Scientist: The chemical problem here is a surface that is both greasy and charged. The target, a YopX protein domain-containing protein from Bacillaceae, presents Trp31, Tyr34, Tyr40 and Tyr47 close to acidic Glu12, Glu46 and Asp51. A binder has to cover the rings, respect the charges and satisfy the backbone of the target's strands. These are the two chains, each numbered from its first residue.

Target sequence: MVSNEFYAWDEELNKMYNGDEIEERDDLDAWLSYGTLAIYRIDEGEYTQLDPLKVIYKDTKHKSWLVEGDVLTSNRYPYQDEGKYNYHGVVEWDEEYGAFVLVKCCVDKDKAGISDGMADLLGELDLTEFEVLGNSFENPALLKSEGTINER
Starting binder, a 67-residue minibinder: GITYEVEEEDDGVTVTVEADDEDLALDALRRVPPDKKKLVRDGLTLTVTFDTEEDAEEFLDYVDELQ

Predicted structure:
């Protein structure tokens, strides 16, 4: 269930803020502009817009909510496909379907041409045995082959 | 009240808004289009830069309604 709660990503500072921080910090502010959520970091009168990230209520192994960009894993098919491939799932909004999806990203360097980027509707999945490893904003390395280090 | 000045430049339009009180300043601030990544506020003065006059028109229409 998509909620009215949000996090914020600051791409200039590479920093994630949760909803409590957005509400409590003196250097952050948020409001509706033309019906759209606008979140700003304020530095001596200069307002820099942050990227709002939706919170979705969905049961996983250790918590009952996800945030847009969260990276999940499981030991089950299709996230451990036939013992040859390992995948992570990324929570994303799919504009074509108008829904949140879990996008598979192959993290095994031995993949054999199997389609990367396949997506399943988040609302149709049972994620109770999935673990959240991090998110694609703070942890971009989670979207790459095991042991490969990449830039933020 | 609330007043504004528009300065047209070769590559953009700068709007400076002067509000009489905090509530009016916040009303104008909250109507800055959400695609404007940067803006500047100094007390009751708000400065917003738009790419074109067309981009600024919706915001200025709103500020006119606050008067």
């Amino acid at each position: 269930m998509v909620s009215n709660e949000f996090y914020a990503w600051d791409e200039e500072l590479n920093k994630m803020y949760n909803g409590d921080e957005i509400e409590e910090r003196d250097d952050l502010d948020a409001w509706l502009s033309y019906g759209t959520l606008a979140i700003y970091r304020i530095d001596e009168g200069e307002y820099t817009q942050l990227d709002p990230l939706k919170v979705i209520y969905k049961d996983t192994k250790h918590k009952s909510w996800l945030v847009e960009g969260d990276v999940l894993t499981s030991n089950r098919y299709p996230y451990q496909d036939e013992g040859k491939y390992n995948y992570h799932g990324v929570v994303e909004w799919d504009e074509e379907y108008g829904a949140f999806v879990l996008v598979k990203c192959c993290v095994d360097k031995d993949k054999a041409g199997i389609s990367d980027g396949m997506a399943d509707l988040l609302g149709e999945l049972d994620l109770t045995e999935f673990e959240v490893l991090g998110n694609s904003f703070e942890n971009p390395a989670l979207l790459k082959s095991e042991g490969t280090i990449n830039e933020r | 009240g609330i007043t504004y000045e528009v300065e047209e430049e070769d590559d953009g339009v700068t709007v400076t808004v002067e509000a009489d009180d905090e509530d009016l300043a916040l009303d104008a601030l909250r109507r800055v289009p959400p695609d404007k990544k940067k803006l500047v506020r100094d007390g009751l003065t708000l400065t917003v830069t738009f790419d074109t006059e067309e981009d600024a028109e919706e915001f200025l229409d709103y500020v006119d309604e606050l008067q």

Colleague: In the starting model, the end of the binder's first helix, the loop after it and strand 3 do most of the work. Leu29 and Arg30 cover target Trp31, Pro33 and Pro34 lie on target Tyr34, and Lys37, Leu39 and Arg41 pair backbone to backbone with the target. Keep in mind that everything we discuss is computed, structures and outcomes alike; none of it is measured.

Scientist: The starting binder is the first parent, then. Arg41 sits on strand 3, beside target Gly45 and Tyr47. Would Arg41Glu disrupt the predicted binding?

Colleague: Yes, the prediction is severe disruption, so the parent stays. Arg41 pairs through its backbone with target Gly45 and rests its side chain on target Tyr47. With Glu41, the model no longer places the binder with any confidence. Glu is shorter as well as opposite in charge, so it may cover the tyrosine less well.

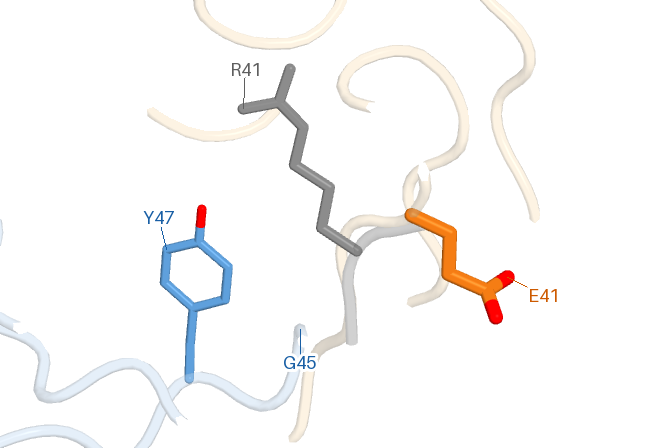
Arg41Glu laid onto the earlier design's pose, with the old side chain gray, the new one orange and target Gly45 and Tyr47 blue. Throughout, dashed lines are the polar contacts of just the one model drawn; the description keeps to bonds found in a majority of the models.

Scientist: Next is Val32, in the loop just after helix 1. I'd welcome your opinion on whether Val32Lys pushes the predicted affinity up or down.

Colleague: Down, and by a large margin in the predictions; the parent is unchanged. Val32 contributes a backbone hydrogen bond to target Ser33, and its side chain has no listed contact of its own. With Lys32, the binder has no reliable modelled placement. Perhaps the longer side chain does not fit where the compact valine does.

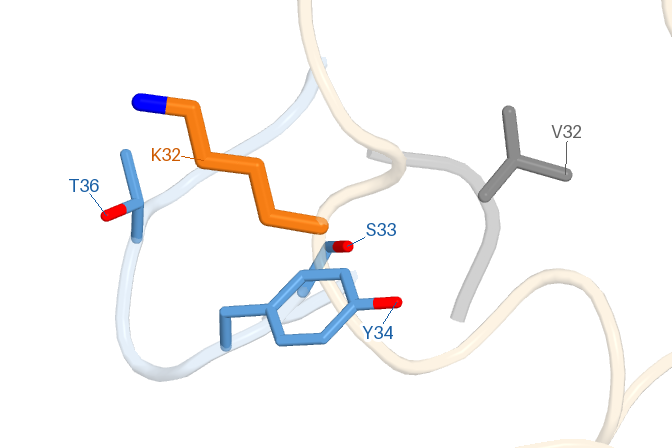
Val32Lys laid onto the earlier design's pose, with target Ser33, Tyr34 and Thr36.

Scientist: Further along that loop, Lys36 lies near target Tyr40 and Gln49. Does the binder attach better than before, by prediction, after Lys36Asn?

Colleague: No, about as before, so the mutation is not carried forward. Lys36 makes only slight contact with those two residues, whereas Asn36 gains backbone hydrogen bonds to both. Elsewhere, Pro33 gives up its packing on target Tyr34, and Arg31 bonds to that tyrosine through its side chain instead of its backbone. The gains and losses may simply offset each other.

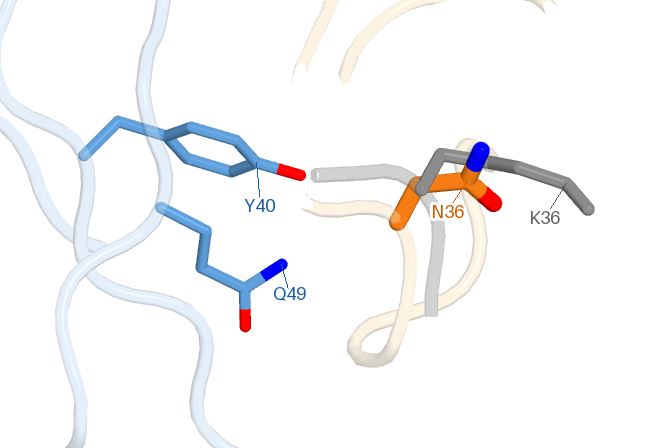
Lys36Asn beside target Tyr40 and Gln49.

Scientist: Arg30 is on helix 1, over target Trp31. What happens to predicted binding in the Arg30Val variant?

Colleague: It likely goes up, and this variant becomes the new parent. Arg30 packs on Trp31 and has a backbone hydrogen bond to target Ser33. Val30 keeps the packing, though that hydrogen bond is missing from this model. Lys36 now bonds to target Tyr40 and Gln49, while Pro34 loses its backbone bond to Gln49. A plausible reason for the gain is that a nonpolar side chain suits the face of a tryptophan better than a charged one.

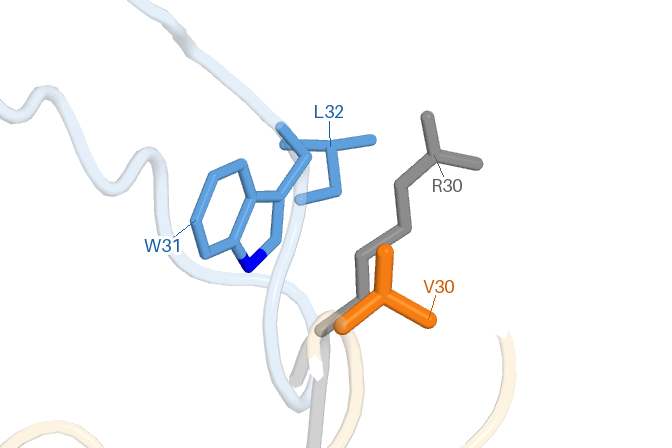
Arg30Val beside target Trp31 and Leu32.

Scientist: One residue on, Arg31 lies against target Tyr34. What's the predicted binding outcome of Arg31Lys?

Colleague: No meaningful shift, and the parent stays. Arg31 has a backbone hydrogen bond to Tyr34 and also packs on it. Lys31 keeps the bond and loses the packing. Both side chains are long and positively charged, which may be why the swap costs so little.

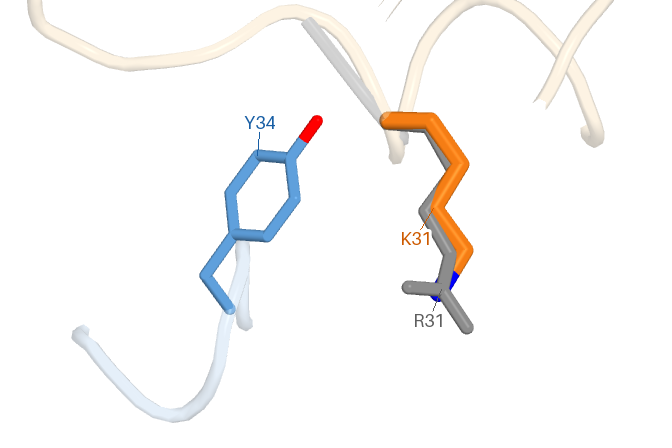
Arg31Lys beside target Tyr34.

Scientist: Back to Val32, this time with a nonpolar replacement. Would Val32Met disrupt the predicted binding?

Colleague: Yes, badly, according to the predictions, and the parent is kept. The backbone bond from Val32 to target Ser33 disappears, and Met32 only grazes target Tyr40 and Gln49. The whole binder shifts: Leu26 and Asp27 pick up contacts with target Trp31 and Ser33, while Arg31, Pro33 and Lys36 lose theirs with Tyr34 and Tyr40. Methionine is nonpolar, so polarity cannot be the whole problem with lysine here. Both are longer than valine, which again points to limited room.

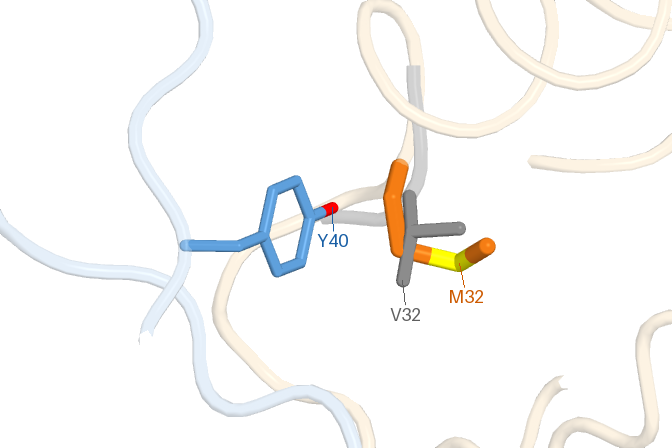
Val32Met, with the old binder laid onto the new pose, near target Tyr40.

Scientist: At position 31, an aromatic residue could meet target Tyr34 ring to ring. Is the predicted affinity pushed up or down by Arg31Tyr?

Colleague: Down, though not drastically in the predictions; the parent stays. Tyr31 keeps both the backbone hydrogen bond to Tyr34 and the packing on it. The one listed loss is elsewhere, where binder Glu58 no longer packs on Tyr34. That hardly accounts for the result. The positive charge that Arg and Lys share, and Tyr lacks, may matter here.

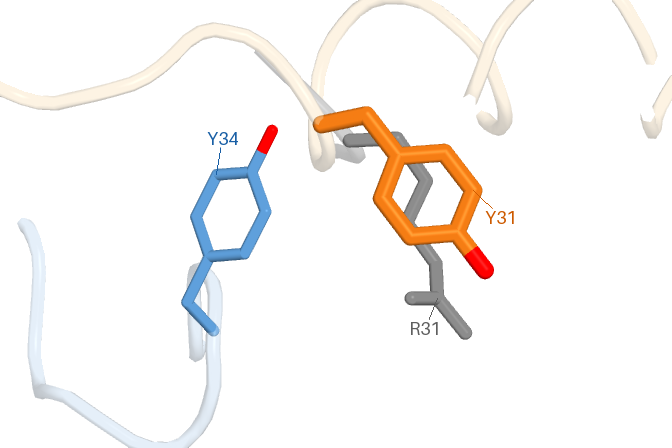
Arg31Tyr beside target Tyr34.

Scientist: Position 41 again, now with a small neutral residue. Could you say whether the binder attaches better, by prediction, after Arg41Thr?

Colleague: No, it is predicted to attach much less well, and the parent is retained. As with Glu41, the model loses any trustworthy placement. Threonine carries no negative charge, so charge reversal alone does not explain the earlier failure. What Glu and Thr share is a shorter side chain than arginine's, with less to lay across target Tyr47.

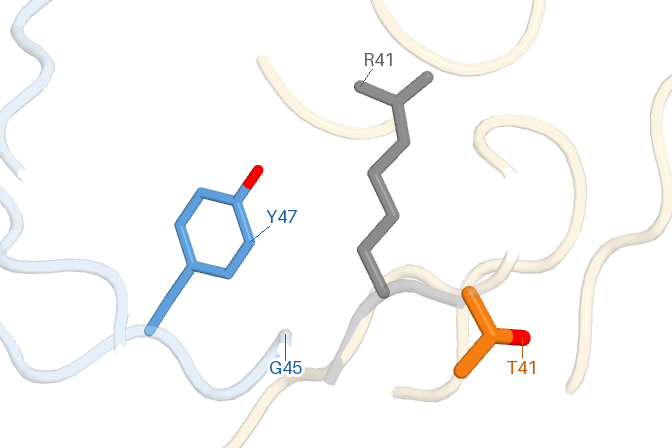
Arg41Thr laid onto the earlier design's pose, with target Gly45 and Tyr47.

Scientist: Pro33 is in the loop, on target Tyr34. What happens to predicted binding in the Pro33Tyr variant?

Colleague: It likely goes down, a long way, so the parent stays. Tyr33 actually finds plenty to touch: it packs on target Ala38, Tyr40 and Gln49, and hydrogen-bonds to Gln49 and to the backbone of Leu50. But the binder moves to get there, and the backbone bonds from Arg31 to Tyr34 and from Val32 to Ser33 are lost. Tyrosine is much bulkier than proline, and that may be what pushes the loop out of place.

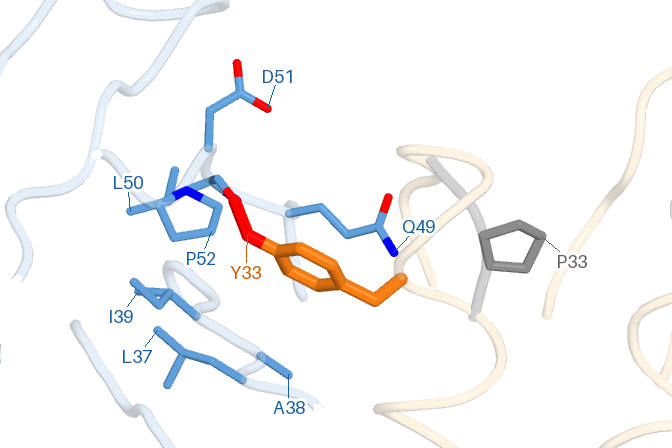
Pro33Tyr, with the old binder laid onto the new pose, near target Ala38, Gln49 and Leu50.

Scientist: Phe59 is on helix 2, at the margin near target Tyr34. What's the predicted binding outcome of Phe59Leu?

Colleague: No meaningful shift; the parent is unchanged. Phe59 makes only marginal contact with Tyr34, and Leu59 does the same. With so little contact at stake, trading an aromatic side chain for a smaller nonpolar one probably has little to act on.

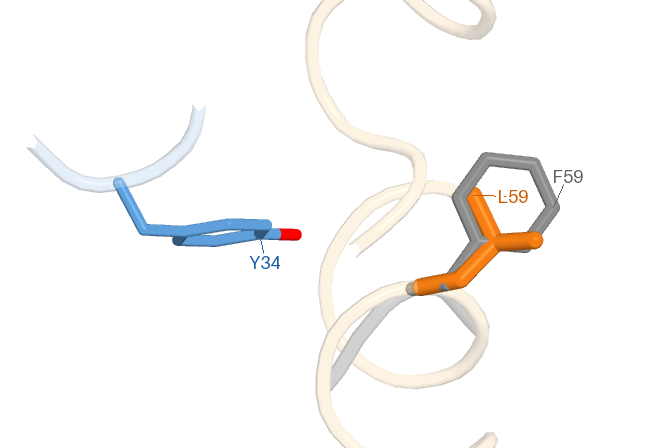
Phe59Leu beside target Tyr34.

Scientist: Lys36 now hydrogen-bonds to target Tyr40 and Gln49 through its side chain and packs on Tyr40. Would Lys36Gln disrupt that predicted binding?

Colleague: No, it enhances binding in the predictions, and this is the new parent. Gln36 reaches the same two residues through its backbone instead. Pro34 gains packing on target Tyr34 and Thr36 and a backbone bond to Gln49. There are losses too: Leu29 from Tyr47, Arg31 from Tyr34 and Val40 from Glu46. Removing the charge is not a sufficient reason, since neutral Asn36 brought no gain in the earlier parent. Firmer seating of Pro34 is a possible one.

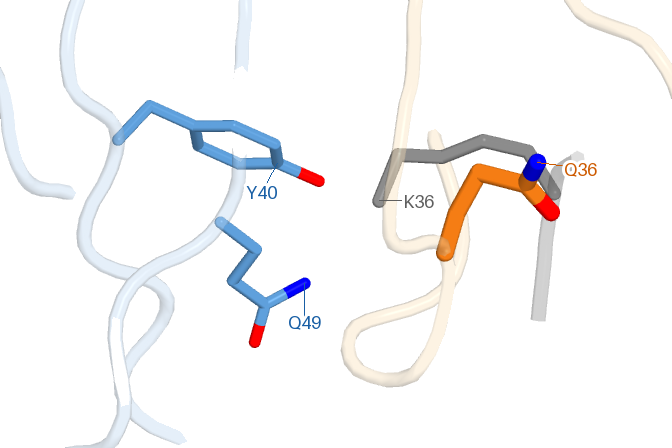
Lys36Gln beside target Tyr40 and Gln49.

Scientist: That puts Pro34 in the middle of things, on target Ser33, Tyr34 and Thr36. Does Pro34Ala push the predicted affinity up or down?

Colleague: Down, by a plain margin in the predictions, and the parent stays. Ala34 loses the packing and the backbone bond to target Gln49, keeping only faint contacts. Neighbors suffer as well: Val30 loses its backbone bond to Ser33, and Gln36 trades its backbone bonds for a single side-chain one to Tyr40. Alanine is smaller than proline and probably leaves this surface poorly covered.

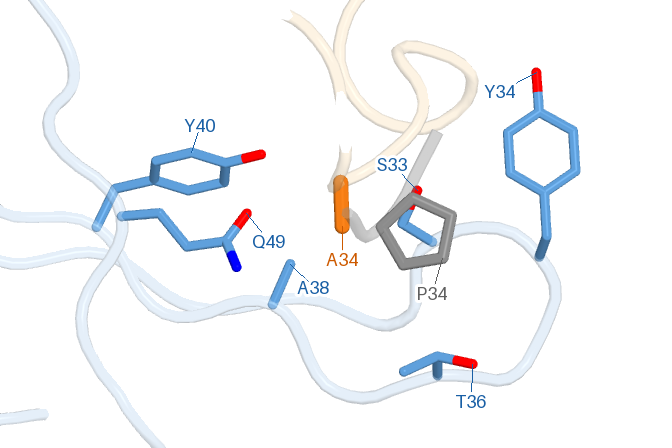
Pro34Ala beside target Ser33, Tyr34, Thr36 and Gln49.

Scientist: The same trim can be made next door. After Pro33Ala, is the binder predicted to attach better than before?

Colleague: No, much less well by prediction, so the parent is kept. The local contacts don't show why: Ala33 packs on target Tyr34, where Pro33 has only light contact in this parent, and Leu29 regains Tyr47. The damage shows nearby, where Pro34 leaves Tyr34 and Gln36 loses its backbone bonds to Tyr40 and Gln49. Since both a larger and a smaller residue fail here, proline's own shape may be what holds the loop.

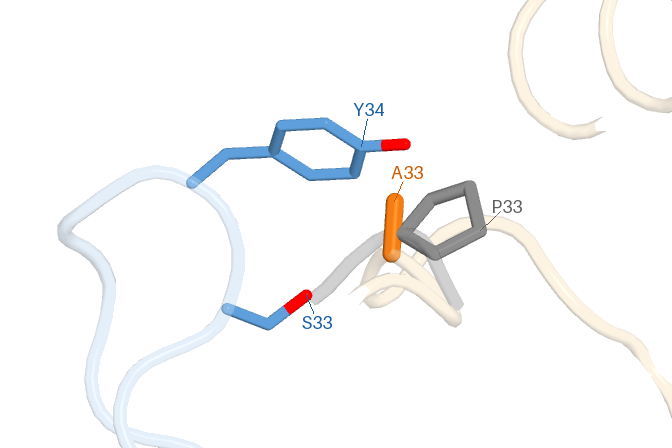
Pro33Ala beside target Ser33 and Tyr34.

Scientist: On helix 2, Tyr62 packs on target Tyr34. What happens to predicted binding in the Tyr62Arg variant?

Colleague: It likely goes up, and this becomes the new parent. Arg62 packs on Tyr34 just as Tyr62 does, and the only listed change is a loss, the backbone bond from Arg31 to Tyr34. So the contacts don't explain the gain. The target is rich in acidic residues, and an added positive charge may help at longer range, but no salt bridge appears in the model.

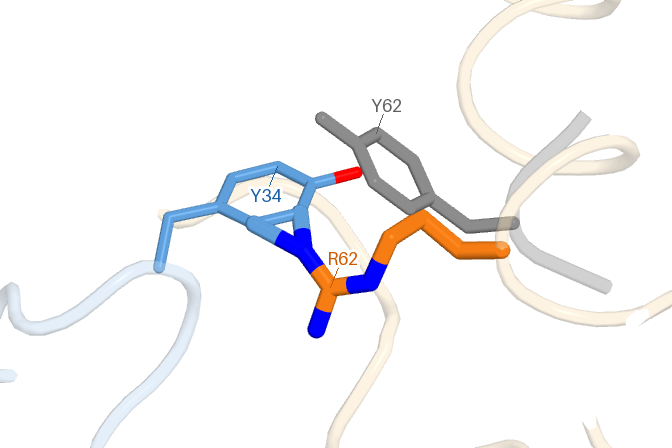
Tyr62Arg beside target Tyr34.

Scientist: Lys37 is where the loop runs into strand 3, next to target Gln49 and Asp51. What's the predicted binding outcome of Lys37Tyr?

Colleague: A large reduction, and the parent stays. Lys37 pairs backbone to backbone with Gln49, and in the starting model it also forms a salt bridge with Asp51. With Tyr37, no dependable placement is left in the model. Tyrosine cannot offer the positive charge that suits an aspartate, which may be part of the cost.

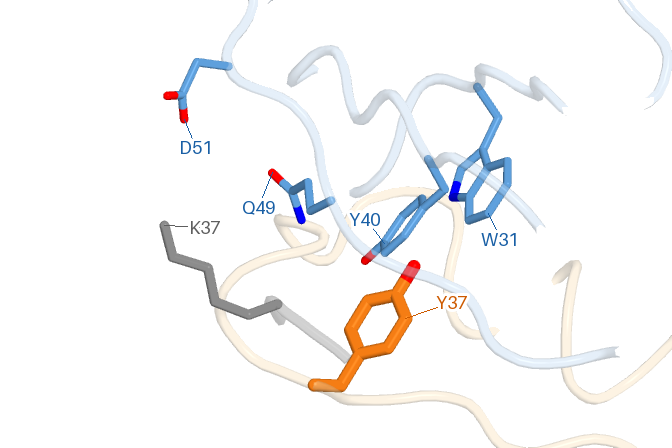
Lys37Tyr laid onto the earlier design's pose, with target Trp31, Tyr40, Gln49 and Asp51.

Scientist: Asp35 only brushes target Gln49. Would a third consecutive proline, Asp35Pro, disrupt the predicted binding?

Colleague: Yes, binding is predicted to be disrupted, though not drastically, and the parent is retained. Pro35 touches Gln49 as lightly as Asp35 does. Gln36 gains side-chain contact with Tyr40, and Arg62 gains a hydrogen bond to Ser33. Against that, Pro33 and Pro34 come off Tyr34, and Pro34 also leaves Ser33. A rigid proline at 35 perhaps disturbs the two before it.

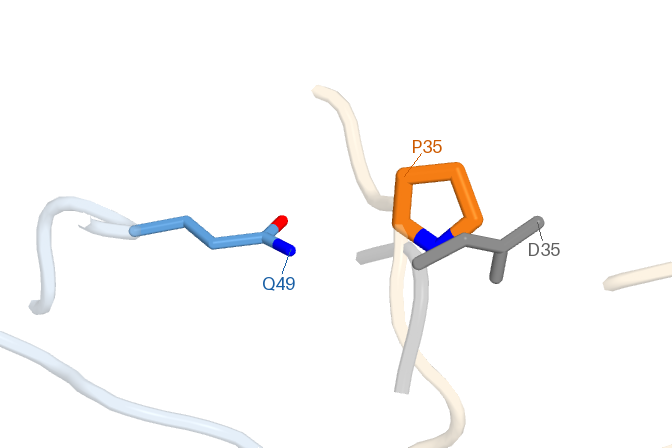
Asp35Pro beside target Gln49.

Scientist: Gln36 uses only its backbone on target Tyr40 and Gln49, so a large aromatic side chain might add cover. Does Gln36Trp push the predicted affinity up or down?

Colleague: Down, and far down in the predictions; the parent stands. Trp36 does pack on Tyr40, Tyr47 and Gln49, but the backbone bonds go and the binder shifts. Pro33 and Pro34 lose Tyr34, and new contacts from Arg31, Val40 and Glu65 don't make up for it. The indole is probably too big for this spot.

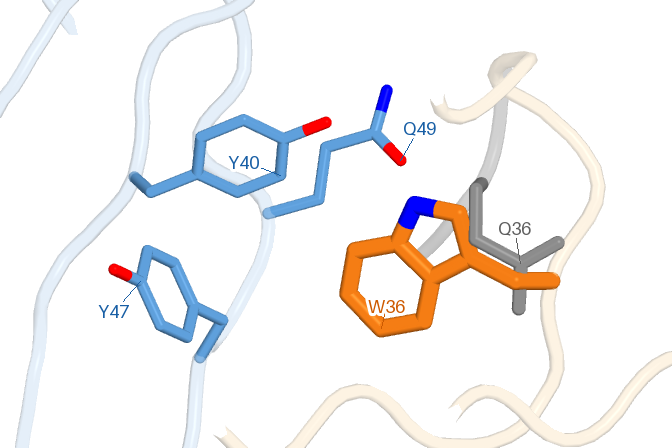
Gln36Trp beside target Tyr40, Tyr47 and Gln49.

Scientist: Which binder does that leave as the best overall?

Colleague: The parent carrying Arg30Val, Lys36Gln and Tyr62Arg. It is predicted to be far better than the starting binder, with a confidently modelled interface, though whether it really binds is unknown.

Final binder: GITYEVEEEDDGVTVTVEADDEDLALDALVRVPPDQKKLVRDGLTLTVTFDTEEDAEEFLDRVDELQ

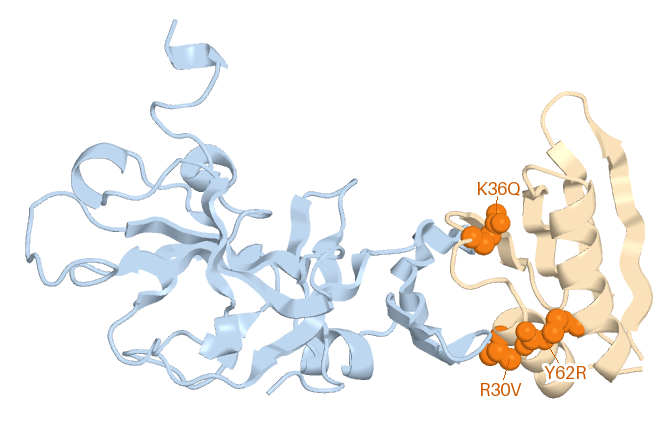
The whole final complex, with the target pale blue, the binder pale orange and the side chains that differ from the start shown as orange spheres.

Scientist: So what does this target want from a binder?

Colleague: The predictions favor nonpolar cover over Trp31 and Tyr47: valine at 30, with leucines at 29 and 39, though those leucines are never varied. The loop is the least forgiving part. It favors a compact valine at 32, where longer Lys and Met both fail, and prolines at 33 and 34, but not a further one at 35. Position 36 favors glutamine, with asparagine no better than the original lysine and tryptophan far too disruptive.

Positive charge is favored around the rim. Lys37 lies near Asp51 and does not tolerate Tyr, and Lys38 bridges to Glu12, though it is untested. Arg41 covers Tyr47, and neither Glu nor Thr replaces it. Position 31 accepts Arg or Lys but not Tyr, and Arg62 is favored over Tyr against Tyr34, for reasons the contacts leave open. Position 59 hardly matters between Phe and Leu.

The main thing to avoid is bulk in the loop. Tyr33 and Trp36 both make new contacts, yet both shift the binder and are predicted to do far worse. Here, keeping the loop and its backbone hydrogen bonds in place seems to count for more than adding contact.